The target was the bacterial ribonuclease VapC.

Target sequence: MTLLLDTHVLIWALAAPHRLPEAVRARVADRREPLVVSAASAFEIATKNRLGRLPEATALVHSFDEQVTRLGADLIAIEARHAITAGLLDWPHRDPFDRMLAAQAMSEGFELVSADAAFARLSGLSVLWG

Starting minibinder sequence: EDDDSDEDEDEEDELLDKLDDLMLAMLIMMILYERAMRQNNKGVAKIIMEELEALAEMWEELLEAAEEIQEEEDADEDN

Co-folded model of the target and the binder:
């Protein structure tokens, strides 16, 4: 099953892999499991880092595509169907980046790698953590 | 004694509606950016990214304001 990283997992996988639980680290490192990163994470990193949030992502802002490639992940684009699903989710979580990640995982059949318990509320979403 | 809970509830509802609008606008901007980049229209893509950044700033400000109202409501529950 393809693994989609949320934004913080991406940052940790590149800069602080010890913050990932061992089970997550093992699956992210397994080359037999395809790994993807969404353009939504690029938007989140760029906007929040400019606003003084996510200072840990400063290096990533400048080398995003290169770092995703070095991680062995594919960068996936956002399609109209992902945005439509994100807007229509019956989920009171108002973070557009998280809604896009959930929508892409549900639409494409990916497993979302995230520590955020808010994703567990979505019954059509497979979430990997610890 | 009536308190400010009705006013805070109305204010919070207005902020949540604005947050919904901003969230949807940001989803749209991400799609428009992807389309502009696919069309190799980098000037339009730059404008869209600047709009997304402005929306993100407003979204974070309103989210913080909504959280402050919730914190005030929690603090006032004792009377």
């Amino acid at each position: 099953m393809t693994l989609l990283l949320d934004t913080h997992v991406l940052i940790w996988a590149l800069a602080a892999p010890h913050r990932l639980p061992e089970a997550v680290r093992a699956r992210v490192a397994d080359r037999r499991e395809p790994l993807v990163v969404s353009a939504a994470s690029a938007f989140e990193i760029a906007t929040k880092n400019r606003l003084g949030r996510l200072p840990e992502a400063t290096a990533l802002v400048h080398s995003f595509d290169e770092q995703v490639t070095r991680l062995g992940a594919d960068l996936i684009a956002i399609e109209a169907r992902h945005a439509i699903t994100a807007g229509l989710l019956d989920w009171p979580h108002r973070d557009p980046f998280d809604r896009m990640l959930a929508a892409q995982a549900m639409s494409e059949g990916f497993e979302l790698v995230s520590a955020d318990a808010a994703f567990a509320r979505l019954s059509g979403l497979s979430v990997l953590w610890g | 004694e009536d308190d400010d809970s009705d006013e805070d509830e109305d204010e919070e509802d207005e902020l949540l509606d604005k947050l919904d609008d901003l969230m949807l606008a940001m989803l749209i901007m991400m799609i428009l950016y992807e389309r502009a980049m696919r069309q190799n229209n980098k000037g339009v893509a730059k404008i869209i990214m600047e709009e997304l950044e402005a929306l993100a700033e407003m979204w974070e400000e309103l989210l913080e304001a909504a959280e402050e109202i919730q914190e005030e409501e929690d603090a006032d529950e004792d009377n």

Nothing was measured in a laboratory: every structure was computed, and every effect was judged from the predicted interface.

## Design 1: E34S

E34S shortened a glutamate on the binder's first helix that rested against target Ala77. In terms of predicted binding, it was a large step backward from the starting sequence, which remained the baseline. The serine only grazed target Ile78, but so small a change in contacts did not explain the size of the loss.

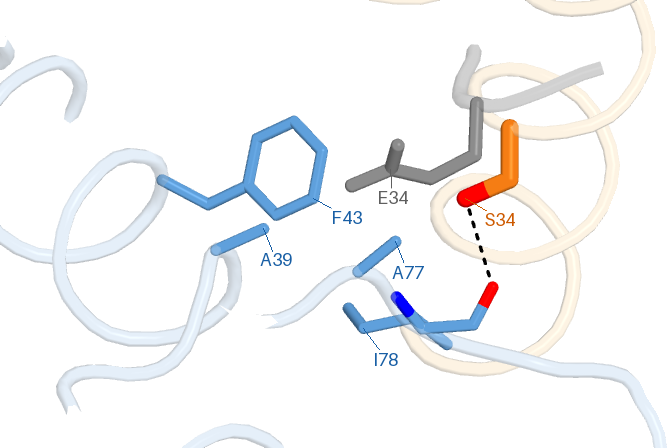
E34S beside target Ala77 and Ile78, with the old side chain gray, the new one orange and target residues blue. Here and below, any dashes link polar atoms that lie close in one sampled model; the text follows the consensus of the predictions, so the two can differ.

## Design 2: M49I+L52T+W59R

On the binder's second helix, Met49 touched target Phe43, and Leu52 touched target Phe43 and Thr47. Binder Trp59 covered target Arg94, Asp95 and Pro96, hydrogen-bonding to the Arg94 backbone. The variant's modelled grip was much looser than before. The new arginine reached only Pro96, so losing the tryptophan ring probably contributed.

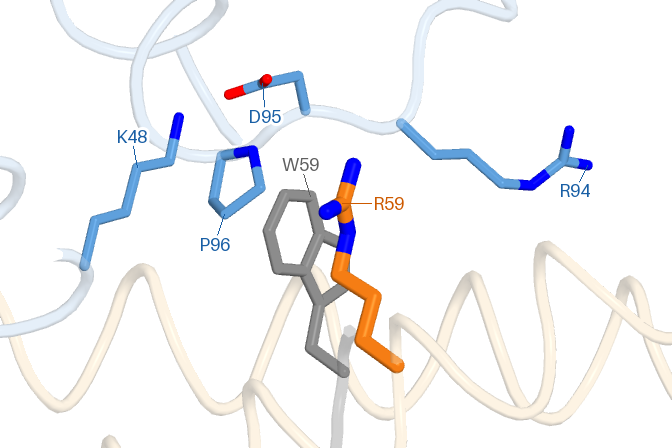
W59R beside target Arg94, Asp95 and Pro96.

## Design 3: L24F+L52K+E53D

Binder Leu24 brushed target Gly87, Leu52 lay on target Phe43 and Thr47, and Glu53 touched Thr47 and formed a salt bridge with target Arg50. In the prediction, these substitutions seemed to hurt binding badly. The binder could not be placed reliably, perhaps because lysine brought a charge against Phe43.

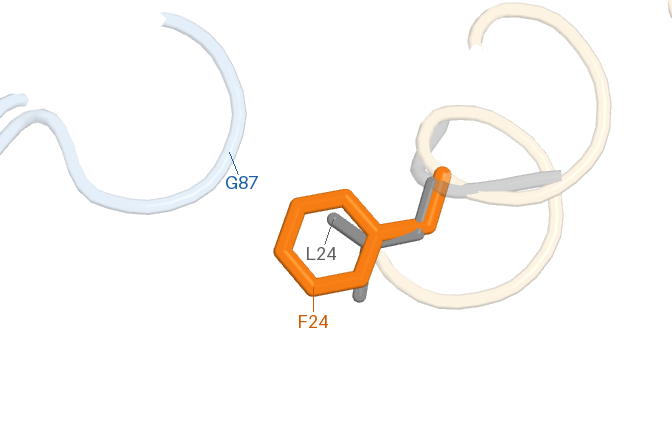
L24F near target Gly87, overlaid on the baseline pose.

## Design 4: Y33F

Y33F removed the hydroxyl from a ring that leaned on target Phe43. Swapped into the baseline, it did not appreciably alter predicted binding and was not kept. Phenylalanine made the same contact, suggesting that the hydroxyl added little.

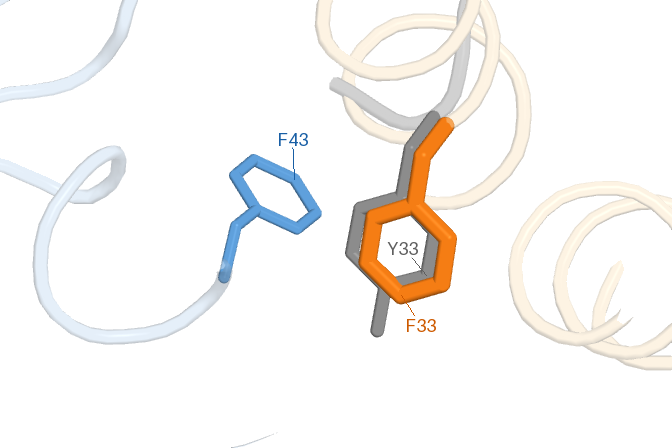
Y33F beside target Phe43.

## Design 5: L16R+L52K+A56Y

Binder Leu16 touched target Arg94, while binder Leu52 and Ala56 shared target Thr47, the leucine also meeting Phe43. For computed binding, the combination was a major setback from the baseline. No trustworthy pose emerged. Repulsion from Arg94 or the recurring lysine could have been responsible.

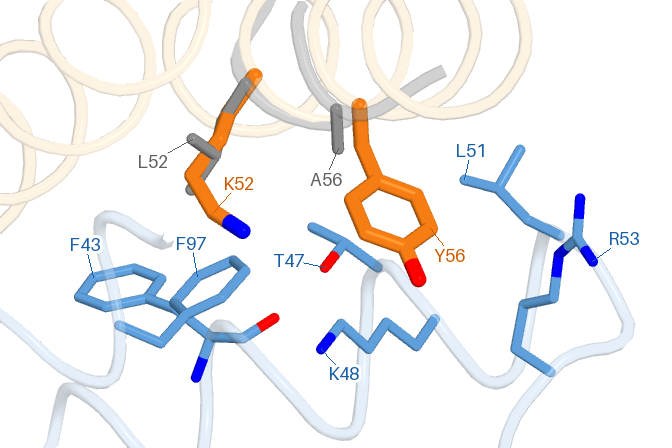
L52K+A56Y near target Phe43, Thr47 and Leu51, overlaid on the baseline pose.

## Design 6: L27R+R38L+L52M

Binder Leu27 nestled among target Ala86, Pro96 and Met100, Arg38 paired with target Glu79, and Leu52 met target Phe43 and Thr47. The variant's predicted hold was far weaker than before. Its placement was uncertain, though burying arginine in a nonpolar hollow was a likely cost.

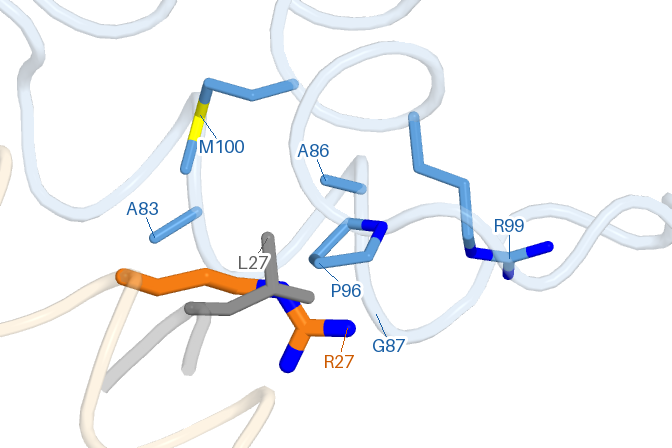
L27R near target Ala86, Pro96 and Met100.

## Design 7: E67N

Binder Glu67 had no lasting contact with the target. E67N seemed not to matter for modelled binding and was left behind. Asparagine found no steady partner either, as expected outside the interface.

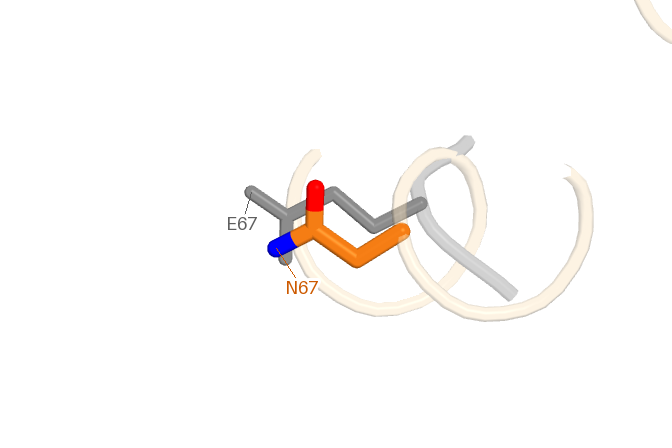
E67N, with no target residue close enough to draw.

## Design 8: I31L

Binder Ile31 sat against target Ile78, Glu79, Ala80 and Ala83. Introduced into the baseline, I31L boosted predicted binding and was carried forward. Leucine kept the same neighbors, while binder Glu34 gained a hydrogen bond to the Ile78 backbone and binder Glu64 a salt bridge with target Arg53. Moving the side chain's branch point outward may have let the helices settle better.

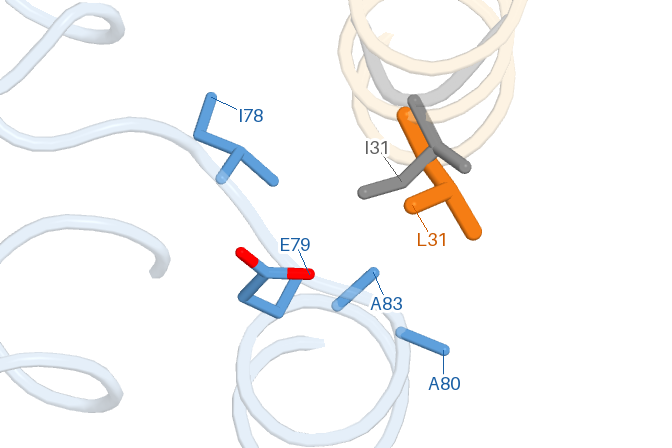
I31L beside target Ile78, Glu79, Ala80 and Ala83.

## Design 9: E34D+R38A+E64L

Binder Glu34 touched target Ala77 and hydrogen-bonded to Ile78, while binder Arg38 and Glu64 paired with target Glu79 and Arg53, respectively. In terms of expected binding, replacing them was a step backward from the baseline. Aspartate kept the hydrogen bond but not the packing, and both salt bridges vanished. Any of these losses could have mattered.

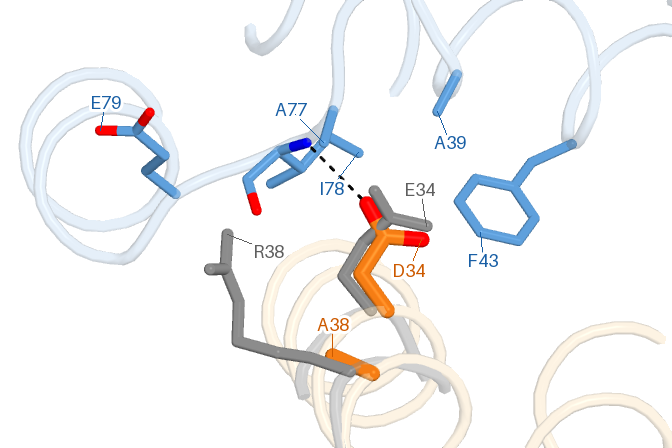
E34D+R38A beside target Ala77, Ile78 and Glu79.

## Design 10: E53I+A56Y+L63N

Binder Glu53 paired with target Arg50, Ala56 touched only target Thr47, and Leu63 had no stable partner. The variant's predicted grip was tighter than before, and it became the baseline. Isoleucine lay across target Thr47, Arg50 and Leu51, and tyrosine reached target Thr47, Lys48, Leu51 and Phe97. Binder Glu50 took over the Arg50 salt bridge, while the asparagine stayed unengaged. Broader nonpolar coverage probably helped, although no substitution was tested alone.

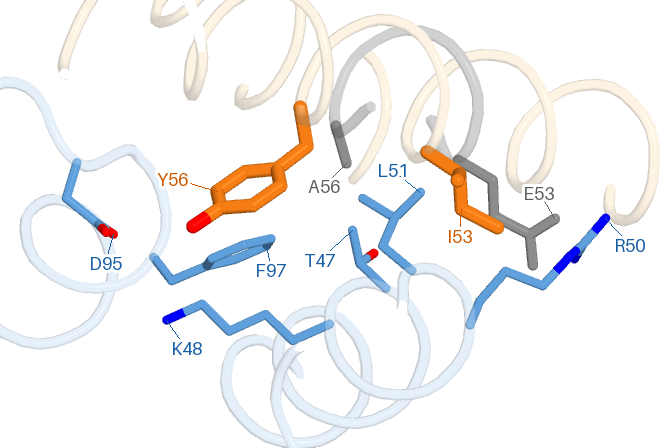
E53I+A56Y beside target Thr47, Arg50, Leu51 and Phe97.

## Design 11: M30F+Y33F+E34S

Binder Met30 lay among target Ala40, Phe43, Ile78, Pro96, Phe97 and Met100. Binder Tyr33 touched Phe43, and Glu34 touched target Ala77 and Ile78. The substitutions appeared to harm computed binding. The ring at position 30 missed Ala40, and serine hydrogen-bonded to Ile78 but lost Ala77. Since E34S had been damaging alone, it was a plausible contributor.

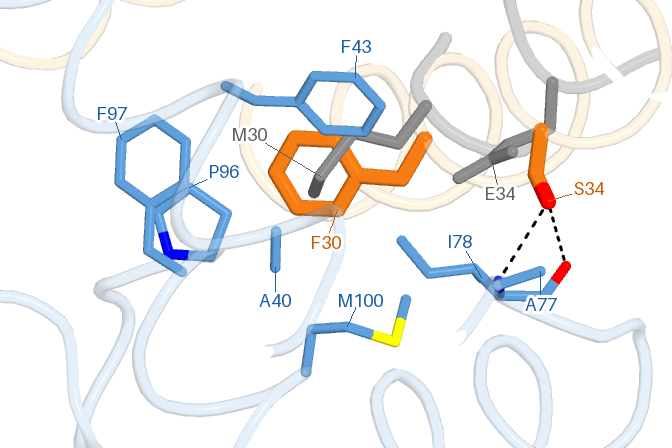
M30F+E34S beside target Phe43, Ile78 and Phe97.

## Design 12: E34Y+E50D+Y56D

Binder Glu34 met target Ala77 and Ile78, Glu50 paired with target Arg50, and Tyr56 covered the patch around target Leu51. Placed in the baseline, these changes severely impaired predicted binding. Binder Tyr34 traded Ile78 for target Ala39, Asp50 kept the salt bridge, and Asp56 hydrogen-bonded to target Thr47. A charge beside target Leu51 and Phe97 may have been costly, as may the loss of Glu34.

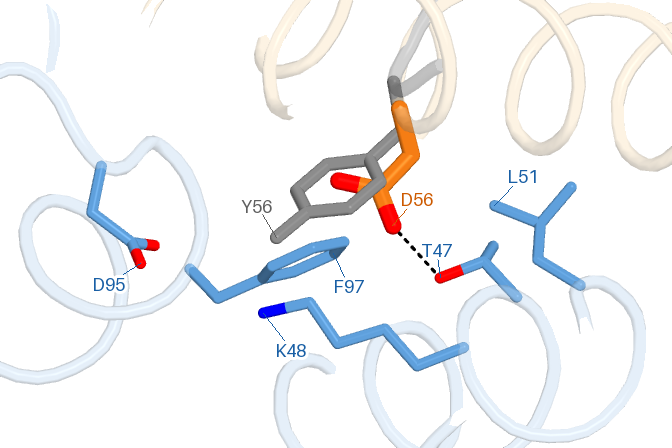
Y56D beside target Thr47, Leu51 and Phe97.

## Design 13: D20F+L27S+L31I

Binder Asp20 paired with target Arg94, Leu27 filled the hollow by target Met100, and Leu31 touched target Ile78, Glu79, Ala80 and Ala83. For modelled binding, this design fell behind the baseline. Phenylalanine met target Gly87 instead of Arg94, serine reached only Ala83, and isoleucine retained just Glu79 and Ala80. Lost charge pairing and thinner packing were likely causes.

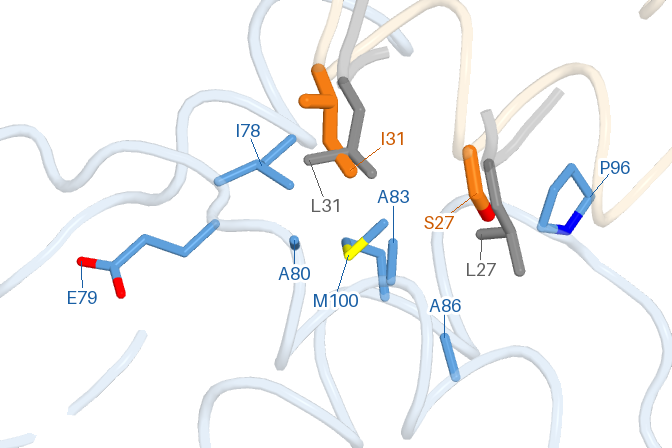
L27S+L31I beside target Ile78, Ala83 and Met100.

## Design 14: L19E+I53F+W59M

Binder Leu19 and Trp59 both leaned on target Arg94, and binder Ile53 spanned target Thr47, Arg50 and Leu51. The variant's computed grip was looser than before. Glutamate still touched Arg94, and phenylalanine exchanged Leu51 for target Ala46. Methionine merely skimmed target Arg94 and Pro96, with no backbone hydrogen bond, again suggesting a role for the tryptophan.

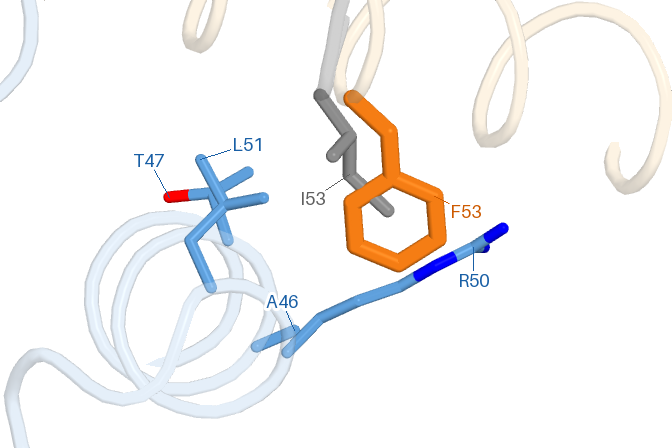
I53F beside target Ala46, Thr47, Arg50 and Leu51.

## Design 15: E57A

Binder Glu57 rested on target Leu51. E57A seemed to make no difference to predicted binding and was not adopted. Alanine preserved the contact, so the carboxylate was probably dispensable.

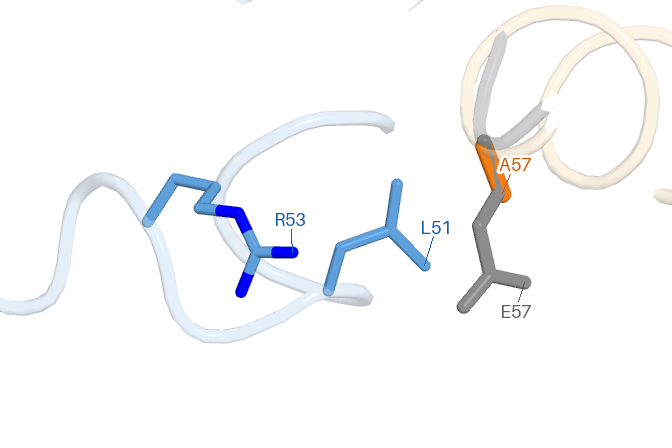
E57A beside target Leu51 and Arg53.

## Design 16: L27W+M30I+Y33W

Binder Leu27 and Met30 shared target Pro96 and Met100, and binder Tyr33 touched target Phe43. Swapped into the baseline, the substitutions sharply weakened predicted binding. Binder Trp27 gained contacts, including a hydrogen bond to the Pro96 backbone, and Trp33 stayed on Phe43, but Ile30 retained only target Phe43 and Ile78. Bulkier rings apparently could not make up for methionine's reach, and may have crowded the site.

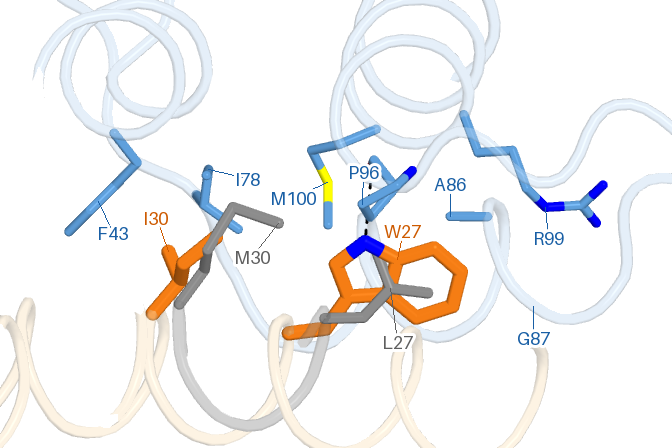
L27W+M30I beside target Phe43, Pro96 and Met100.

## Design 17: L19Q+I53M+W59E

Binder Leu19 and Trp59 lay against target Arg94, and Ile53 against target Thr47, Arg50 and Leu51. In terms of predicted binding, this combination was a long step backward from the baseline. Glutamine stayed on Arg94, methionine touched target Ala46 and Arg50, and glutamate scarcely reached target Arg94 or Pro96. Binder Leu16 and Asp20 also lost their packing against Arg94, suggesting that this end of the interface had loosened.

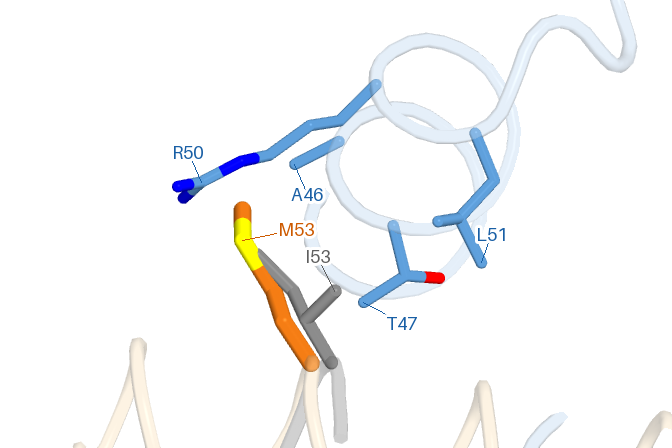
I53M beside target Ala46, Thr47, Arg50 and Leu51.

## Design 18: L24R+M49Y+E50D

Binder Leu24 touched target Gly87, Met49 lay on target Phe43, Ala46 and Thr47, and Glu50 paired with target Arg50. The variant's modelled grip was about as tight as before, so the baseline stood. Arginine and tyrosine hydrogen-bonded to the backbones of Gly87 and Ala46, respectively, and aspartate kept the salt bridge. The new polar contacts may have offset lost packing.

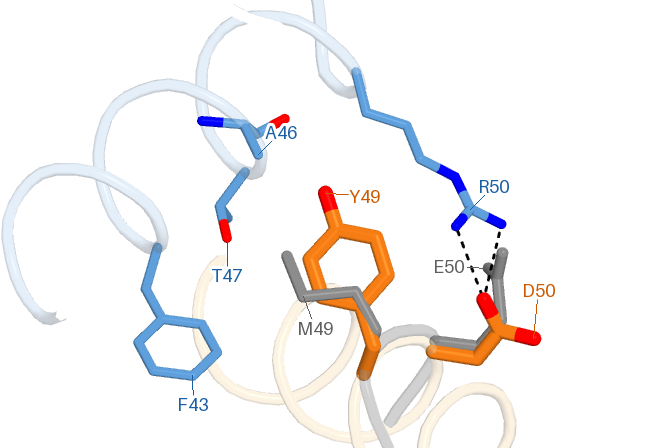
M49Y+E50D beside target Phe43, Ala46 and Arg50.

## What the predictions favored

The best design was Design 10, carrying I31L+E53I+A56Y+L63N. Its interface was modelled with confidence, and it was predicted to bind better than the start.

Final sequence: EDDDSDEDEDEEDELLDKLDDLMLAMLIMMLLYERAMRQNNKGVAKIIMEELIALYEMWEELNEAAEEIQEEEDADEDN

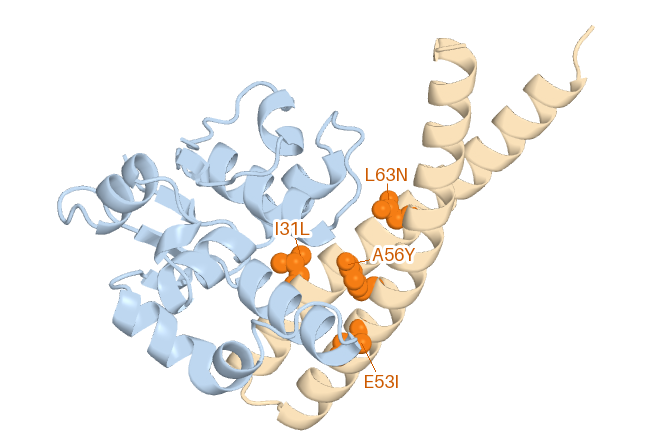
The final complex, with the target pale blue, the binder pale orange and the substituted side chains as orange spheres.

On the binder's first helix, the predictions favored nonpolar, nonaromatic side chains at Leu27, Met30 and Leu31, covering the surface around target Ile78, Pro96 and Met100, with glutamate at position 34. On the second, they favored Leu52 against target Phe43, the nonpolar pair Ile53 and Tyr56 over target Thr47 and Leu51, and Trp59 for both packing and a backbone hydrogen bond at target Arg94. Acidic side chains at binder positions 20, 50 and 60 met target Arg94, Arg50 and Arg53, respectively.

Y33F, E57A, E67N and L24R+M49Y+E50D were tolerated. The predictions argued against replacing binder Glu34 or Trp59, exchanging Met30, or putting charges at binder positions 27, 52 and 56. Apart from E34S, these warnings came from combined substitutions, so the blame on any one position remained an inference.